# Design review of an antibody Fv against a Sutterella LuxR-type regulator

The binder covered a mostly helical surface of a LuxR C-terminal-related transcriptional regulator from Sutterella, where glutamates and arginines lie beside leucines and proline-containing loops. All structures and binding effects described here were predicted by computation, and none was measured in a laboratory.

Target sequence: MALKKSPAYGVVTQVDAPQEPLSEREEQVARLVLSGLTNRDIAERLGLSKRTVEFFRANAMRKLGAHNAKELRHRFKLRYP

Starting Fv: VH: QVQLKQSDAELVKPGASVKISCKASGYTFTSNFFHWVKQKPEQGLDWIGYINLYTGDTKYNEKFKDKVTLTADKSSSTASMHLNSLTSEDSAVYFCKRNDLGIDYWGQGTTLTVSS VL: DILMTQSHKFMSTSVGDRVSITCKASQDLGEFVAWYQQKPGRSPKVLIYSASRRATGVPDRFTGSGSGTDFTLTISNVQSEDLTDYFCQQNVNDSRTFGVGTKLELK

Modelled complex:
Amino acid sequence: MALKKSPAYGVVTQVDAPQEPLSEREEQVARLVLSGLTNRDIAERLGLSKRTVEFFRANAMRKLGAHNAKELRHRFKLRYP
Amino acid sequence: QVQLKQSDAELVKPGASVKISCKASGYTFTSNFFHWVKQKPEQGLDWIGYINLYTGDTKYNEKFKDKVTLTADKSSSTASMHLNSLTSEDSAVYFCKRNDLGIDYWGQGTTLTVSS
Amino acid sequence: DILMTQSHKFMSTSVGDRVSITCKASQDLGEFVAWYQQKPGRSPKVLIYSASRRATGVPDRFTGSGSGTDFTLTISNVQSEDLTDYFCQQNVNDSRTFGVGTKLELK
């Protein structure tokens, strides 16, 4: 079931959309998440705030259509080995 | 040691084509993006574009999109920049660069001289 | 396209002085600015990333500051080897835009 993103809730909707490529930072954050780092660890290593890391992580999840860490790992590994 | 090794300097004639390569070795980068930058003598730095080594995704500065084609070979961790229809305006040093942990690392540069 | 403006192409200083090089962006970059040093015949070397974070091995006399649209690279206790070119770069998106550079010269 795809969730629809709306202004009131920020809910993400995915409906047969073409795959949107990850930005460089989204790819870096996703790779570090899958290596087991916390958002705090990632923020420190990339020189970003924790909130900014959370933003890129959420965008990577949205673009890959992943709703949890298991889906993120699967979908990321298919395209970003 | 972080190492981006670029191909040797090129001296070519107007109208020809050239390929400049950049190989990553001895290091694992958190980013698969290879960025390319042009610098003419006594001038600033012009961003040309990027290619993602593994996905093949590209983006070009509009200024260069008809001049440049970017390719990548993930088996050798090598990105290549193809320049066509060369003129003297293409004479410059060309850099590749990659990012790791928020920090950009640059290749040594490849000097291209287009001379009749 | 994001424009990065370094208003001074040349700046004069003396060894031991404190100098500030400025960069202004055409739009809000948050903290996504890097500063580079480039010596003649060499590739650029990153000094500062994320507006204020010093890259590994960069001396403490190099300090980055600013956010949004106004950014500054400050060099305290200028050394002779610091008399070279400095560029700001935006990296808020995957395109990269550089300032035209500021050459730091001996007064």

Binder residues carry H: for the heavy chain or L: for the light chain and are numbered sequentially along each, rather than by an antibody scheme. Target residues have no prefix. Each mutant was built on and compared with the reference, the best design up to that point.

Mutant 1. L:N91→E replaced a CDR-L3 asparagine that hydrogen-bonded to R25 through both backbone and side chain. The change was predicted to help binding, and the mutant became the reference. The glutamate formed a salt bridge with R25, suggesting that a negative charge suited this arginine better than a neutral amide did.

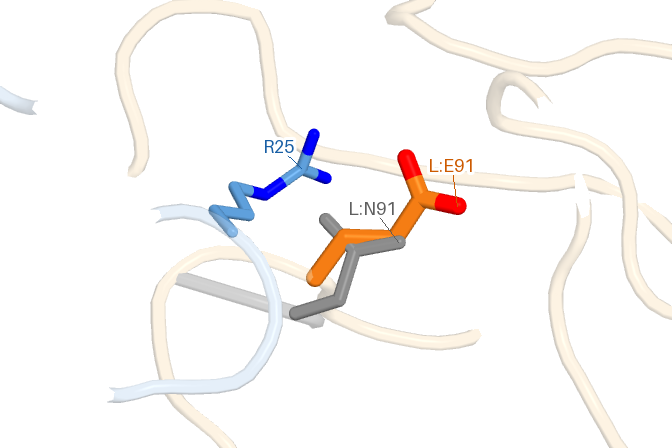
L:N91→E beside R25, with the old side chain gray, the new one orange and the target blue. Throughout, dashed lines are the polar contacts of just the one model drawn; a bond that most other predictions lack is treated as absent in the text.

Mutant 2. H:L101→I + H:G102→S + L:V92→D altered both CDR3 loops. H:L101 had rested against L32 and R45, H:G102 had grazed Q28 and L46, and L:V92 had no lasting contact. Computationally, the mutant bound far less favorably than the reference and was dropped. It could not be placed reliably on the target, so the contacts did not reveal which change was responsible.

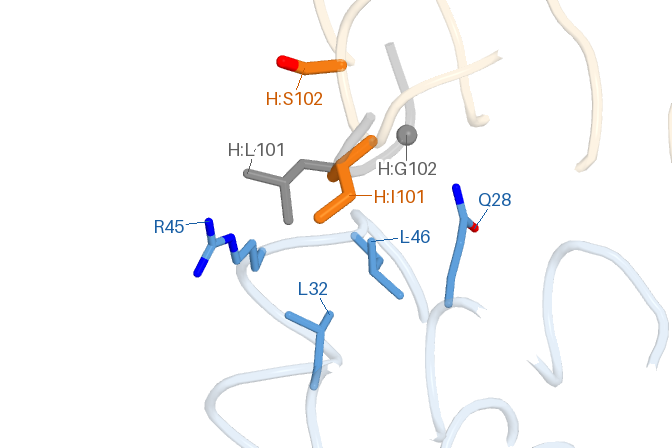
H:L101→I and H:G102→S with Q28, L32, R45 and L46.

Mutant 3. H:N52→H changed a CDR-H2 residue that hydrogen-bonded to E27. This variant was a stronger predicted binder than the reference and replaced it. Histidine kept the bond and also lay against E27, so its ring probably added close contact without sacrificing the polar interaction.

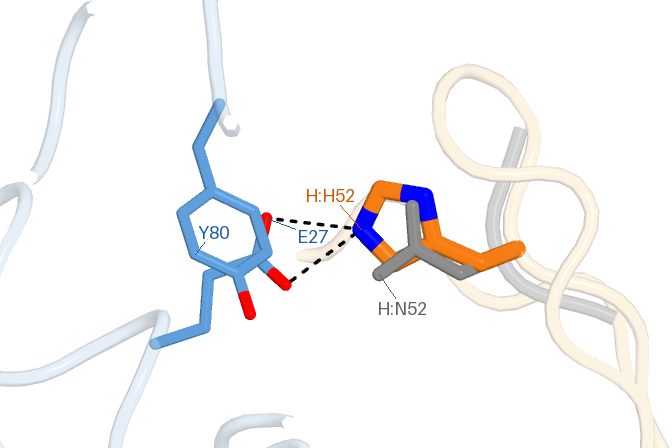
H:N52→H with E27 and Y80.

Mutant 4. H:T30→E replaced a CDR-H1 threonine that hydrogen-bonded to Q28 and, through its backbone, to R31. Relative to the reference, this made a poorer predicted binder, and it was not kept. Glutamate retained the backbone bond and touched Q28 and L32, but the hydrogen bond to Q28 disappeared, a likely cause of the decline.

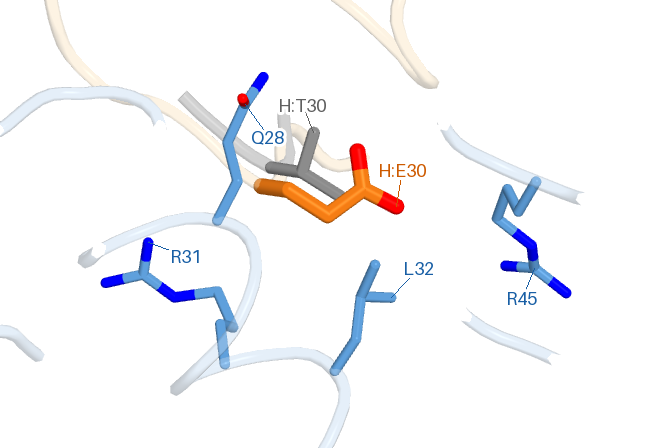
H:T30→E with Q28, R31, L32 and R45.

Mutant 5. H:S31→E changed the neighboring serine, which hydrogen-bonded to E24 and sat against E24 and Q28. In the prediction it hurt binding severely and was discarded. No dependable bound structure emerged. A longer, acidic side chain would plausibly both crowd this spot and repel E24.

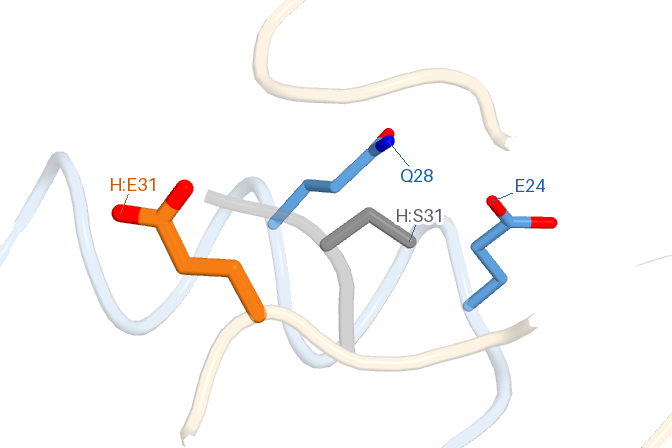
H:S31→E with E24 and Q28.

Mutant 6. H:F33→G + H:L101→Q replaced a CDR-H1 ring lying on E24 and the CDR-H3 leucine touching L32 and R45. The mutant's computed binding was much less favorable than the reference's, and it was set aside. Its position on the target was uncertain. Removing the ring or making the leucine polar could each have cost nonpolar contact, but the effects were not separated.

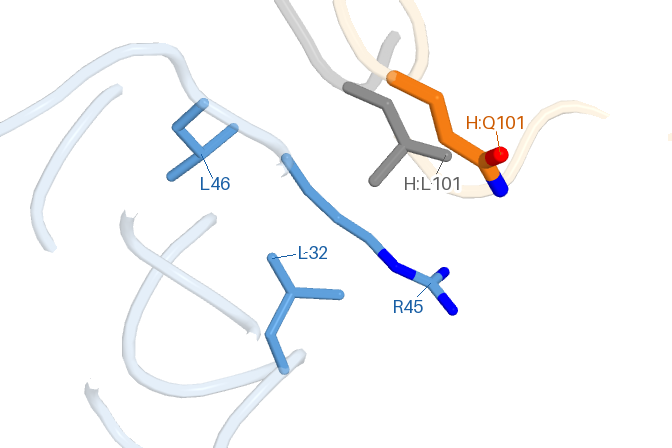
H:L101→Q with L32, R45 and L46, the mutant laid onto the earlier design's pose.

Mutant 7. L:R53→K exchanged basic residues at a CDR-L2 position touching G47. The variant was essentially no different in predicted binding, so the reference stood. Lysine also touched G47, suggesting that either long, positive side chain could serve.

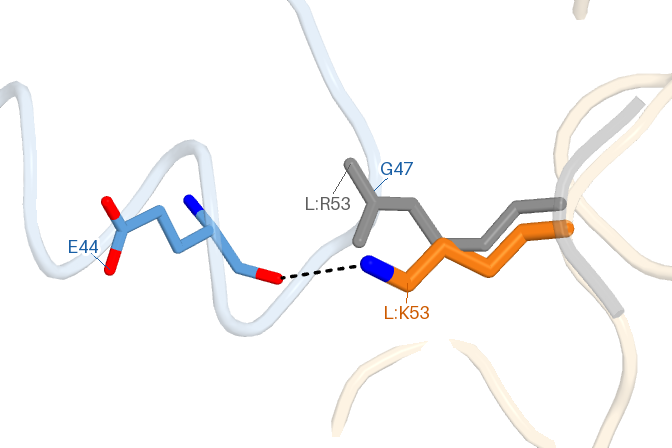
L:R53→K with E44 and G47.

Mutant 8. H:S31→T + H:I103→E changed the serine contacting E24 and Q28, along with a CDR-H3 isoleucine that had no steady partner on the target. Together they made a better predicted binder, which became the reference. Threonine preserved the serine's contacts and also reached E27, while H:E103 stayed off the target and H:N99 lost its bond to Q28. The added methyl group may have improved the fit, although this mutant did not isolate it.

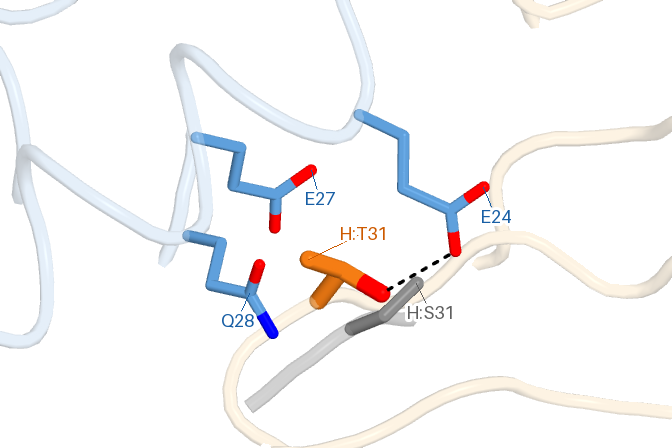
H:S31→T with E24, E27 and Q28.

Mutant 9. L:N93→T + L:R96→T altered CDR-L3, where L:N93 made no persistent contact and L:R96 formed a salt bridge with E24. The pair was predicted to hurt binding and was not carried forward. Neither threonine engaged the target. Loss of the salt bridge was the likeliest explanation, though the other change may have contributed.

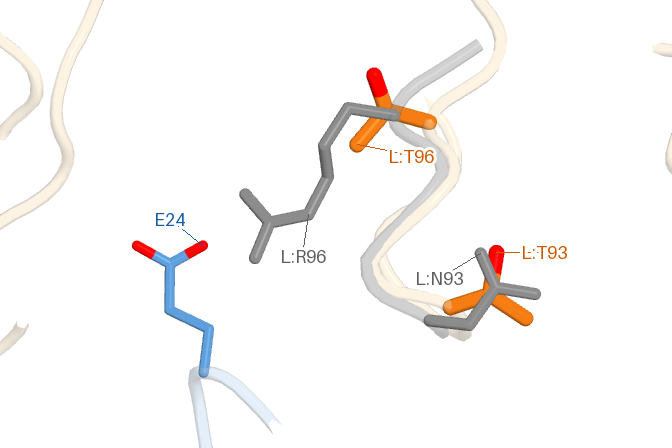
L:R96→T and L:N93→T with E24.

Mutant 10. H:Y54→F + H:G102→D replaced a CDR-H2 tyrosine resting on P81 and a glycine that brushed L46. Computationally, the mutant bound comparably to the reference, which was retained. Phenylalanine still rested on P81, and aspartate only skimmed R45. The tyrosine hydroxyl therefore appeared unnecessary for contact with the proline.

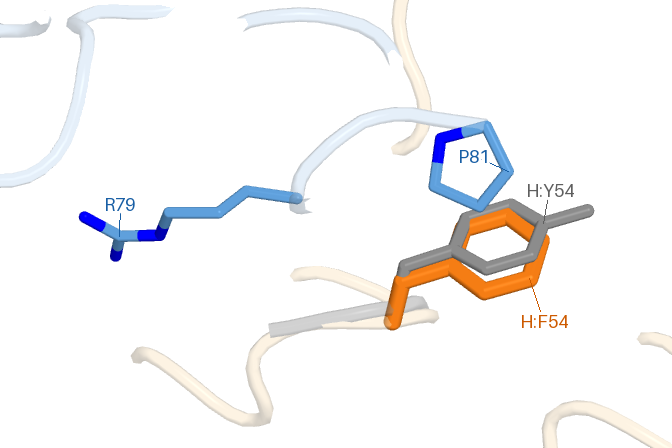
H:Y54→F with R79 and P81.

Mutant 11. L:Y49→F + L:E91→D + L:D94→N changed a framework tyrosine grazing R45, L46 and G47, the glutamate paired with R25, and a CDR-L3 aspartate. That aspartate touched S23 and E24 and bonded to the E24 backbone, despite sharing E24's charge. The result was a roughly equivalent predicted binder, and the reference stayed. L:F49 leaned on L46, L:D91 kept the salt bridge and added a backbone hydrogen bond to R25, and L:N94 still met S23 and the E24 backbone. The main polar links survived, which may explain the even result.

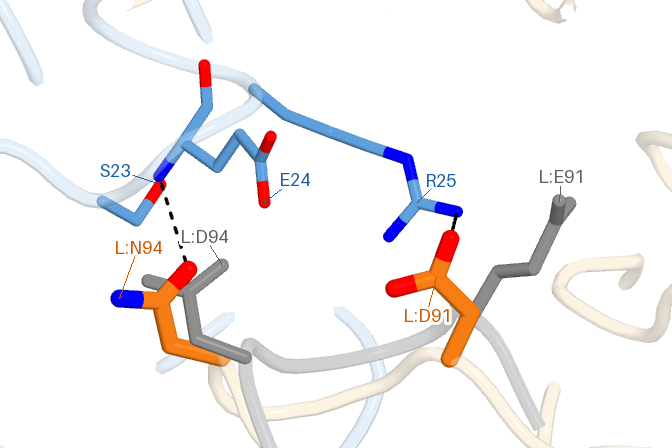
L:D94→N and L:E91→D with S23, E24 and R25, the old binder laid onto the new pose.

Mutant 12. H:H52→A replaced the histidine that hydrogen-bonded to E27 and lay against E27 and Y80. Relative to the reference, it made a far poorer predicted binder and was rejected. Alanine held no lasting contact, presumably because it was too short to reach and had no side-chain hydrogen-bonding group.

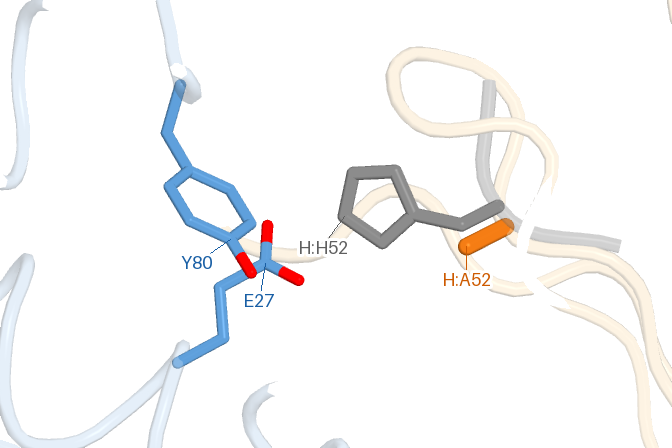
H:H52→A with E27 and Y80.

Mutant 13. L:F32→W + L:Y49→L + L:D94→L changed the CDR-L1 ring seated against R25, L48 and F56, the tyrosine skirting R45 to G47, and the aspartate beside S23 and E24. The combination was predicted to hurt binding greatly and was dropped. No reliable complex was obtained. Tryptophan may have been too bulky, or leucine at L:94 unable to supply the bond to the E24 backbone, but no single change could be blamed.

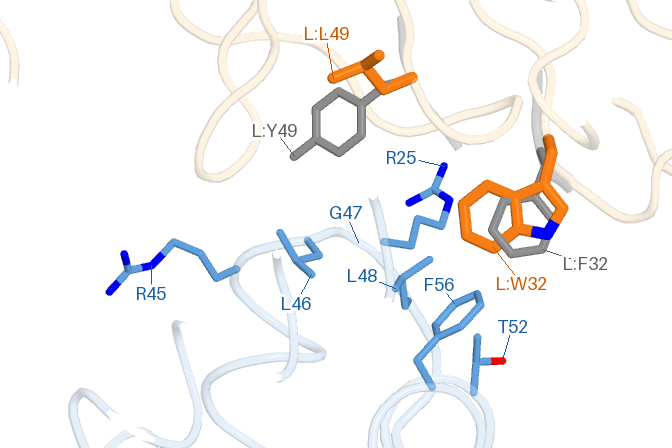
L:F32→W and L:Y49→L with R25, R45, L46, G47, L48, T52 and F56, the mutant laid onto the earlier design's pose.

Mutant 14. H:F29→P + H:L101→I + L:G30→D replaced a CDR-H1 phenylalanine that just reached R31, the leucine on L32 and R45, and a CDR-L1 glycine without steady contact. The mutant was computed to bind more favorably than the reference and took its place. Isoleucine kept the leucine's contacts and added L46, while the other two new residues stayed off the target. H:N99 gained a hydrogen bond to E24, and L:Y49 one to the R45 backbone. A closer nonpolar fit or a shift in loop shape may have helped. The result also suggested that isoleucine alone did not explain mutant 2.

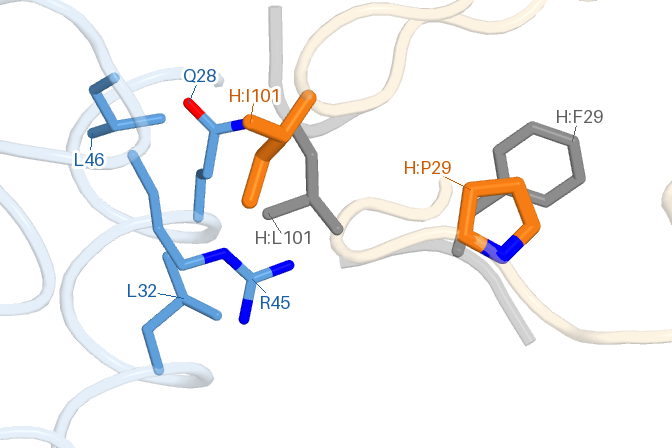
H:L101→I and H:F29→P with Q28, L32, R45 and L46.

Mutant 15. H:T30→H + H:T31→S changed adjacent threonines, the first bonded to Q28 and R31, the second contacting E24, E27 and Q28. This variant was a weaker predicted binder than the reference and was not kept. Histidine touched only L32, serine engaged only E24, and H:N32 lost its backbone bond to E27. The pair probably loosened the hold of CDR-H1 on this helix.

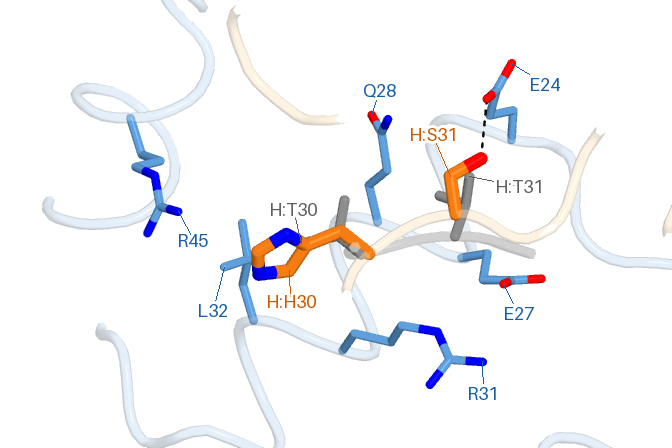
H:T31→S and H:T30→H with E24, E27, Q28, R31, L32 and R45.

The best design was mutant 14, which had a confidently modelled interface and was predicted to bind far better than the starting Fv. It carried H:F29→P + H:S31→T + H:N52→H + H:L101→I + H:I103→E + L:G30→D + L:N91→E.

Final Fv: VH: QVQLKQSDAELVKPGASVKISCKASGYTPTTNFFHWVKQKPEQGLDWIGYIHLYTGDTKYNEKFKDKVTLTADKSSSTASMHLNSLTSEDSAVYFCKRNDIGEDYWGQGTTLTVSS VL: DILMTQSHKFMSTSVGDRVSITCKASQDLDEFVAWYQQKPGRSPKVLIYSASRRATGVPDRFTGSGSGTDFTLTISNVQSEDLTDYFCQQEVNDSRTFGVGTKLELK

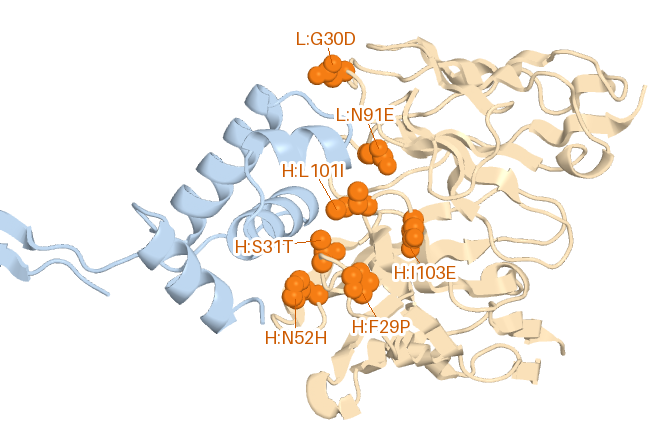
The final complex, with the target pale blue, the binder pale orange and side chains that differ from the start as orange spheres.

Along the helix bearing E24, E27 and Q28, the predictions favored compact hydrogen-bonding residues, with threonine at H:30 and H:31 and histidine at H:52. They also favored complementary charges: an acid at L:91 facing R25, and arginine at L:96 facing E24. Nonpolar contacts completed the modelled interface, with a branched aliphatic residue at H:101 against L32, R45 and L46, and phenylalanine at H:33 and L:32. Conservative substitutions appeared tolerable at H:54, L:49, L:53 and L:94.

The predictions argued against glutamate at H:30 or H:31 and against shortening H:52 to alanine. Less certainly, because the changes came in combinations, they disfavored losing L:R96, removing the H:33 ring while making H:101 polar, and enlarging L:32 while placing leucines at L:49 and L:94.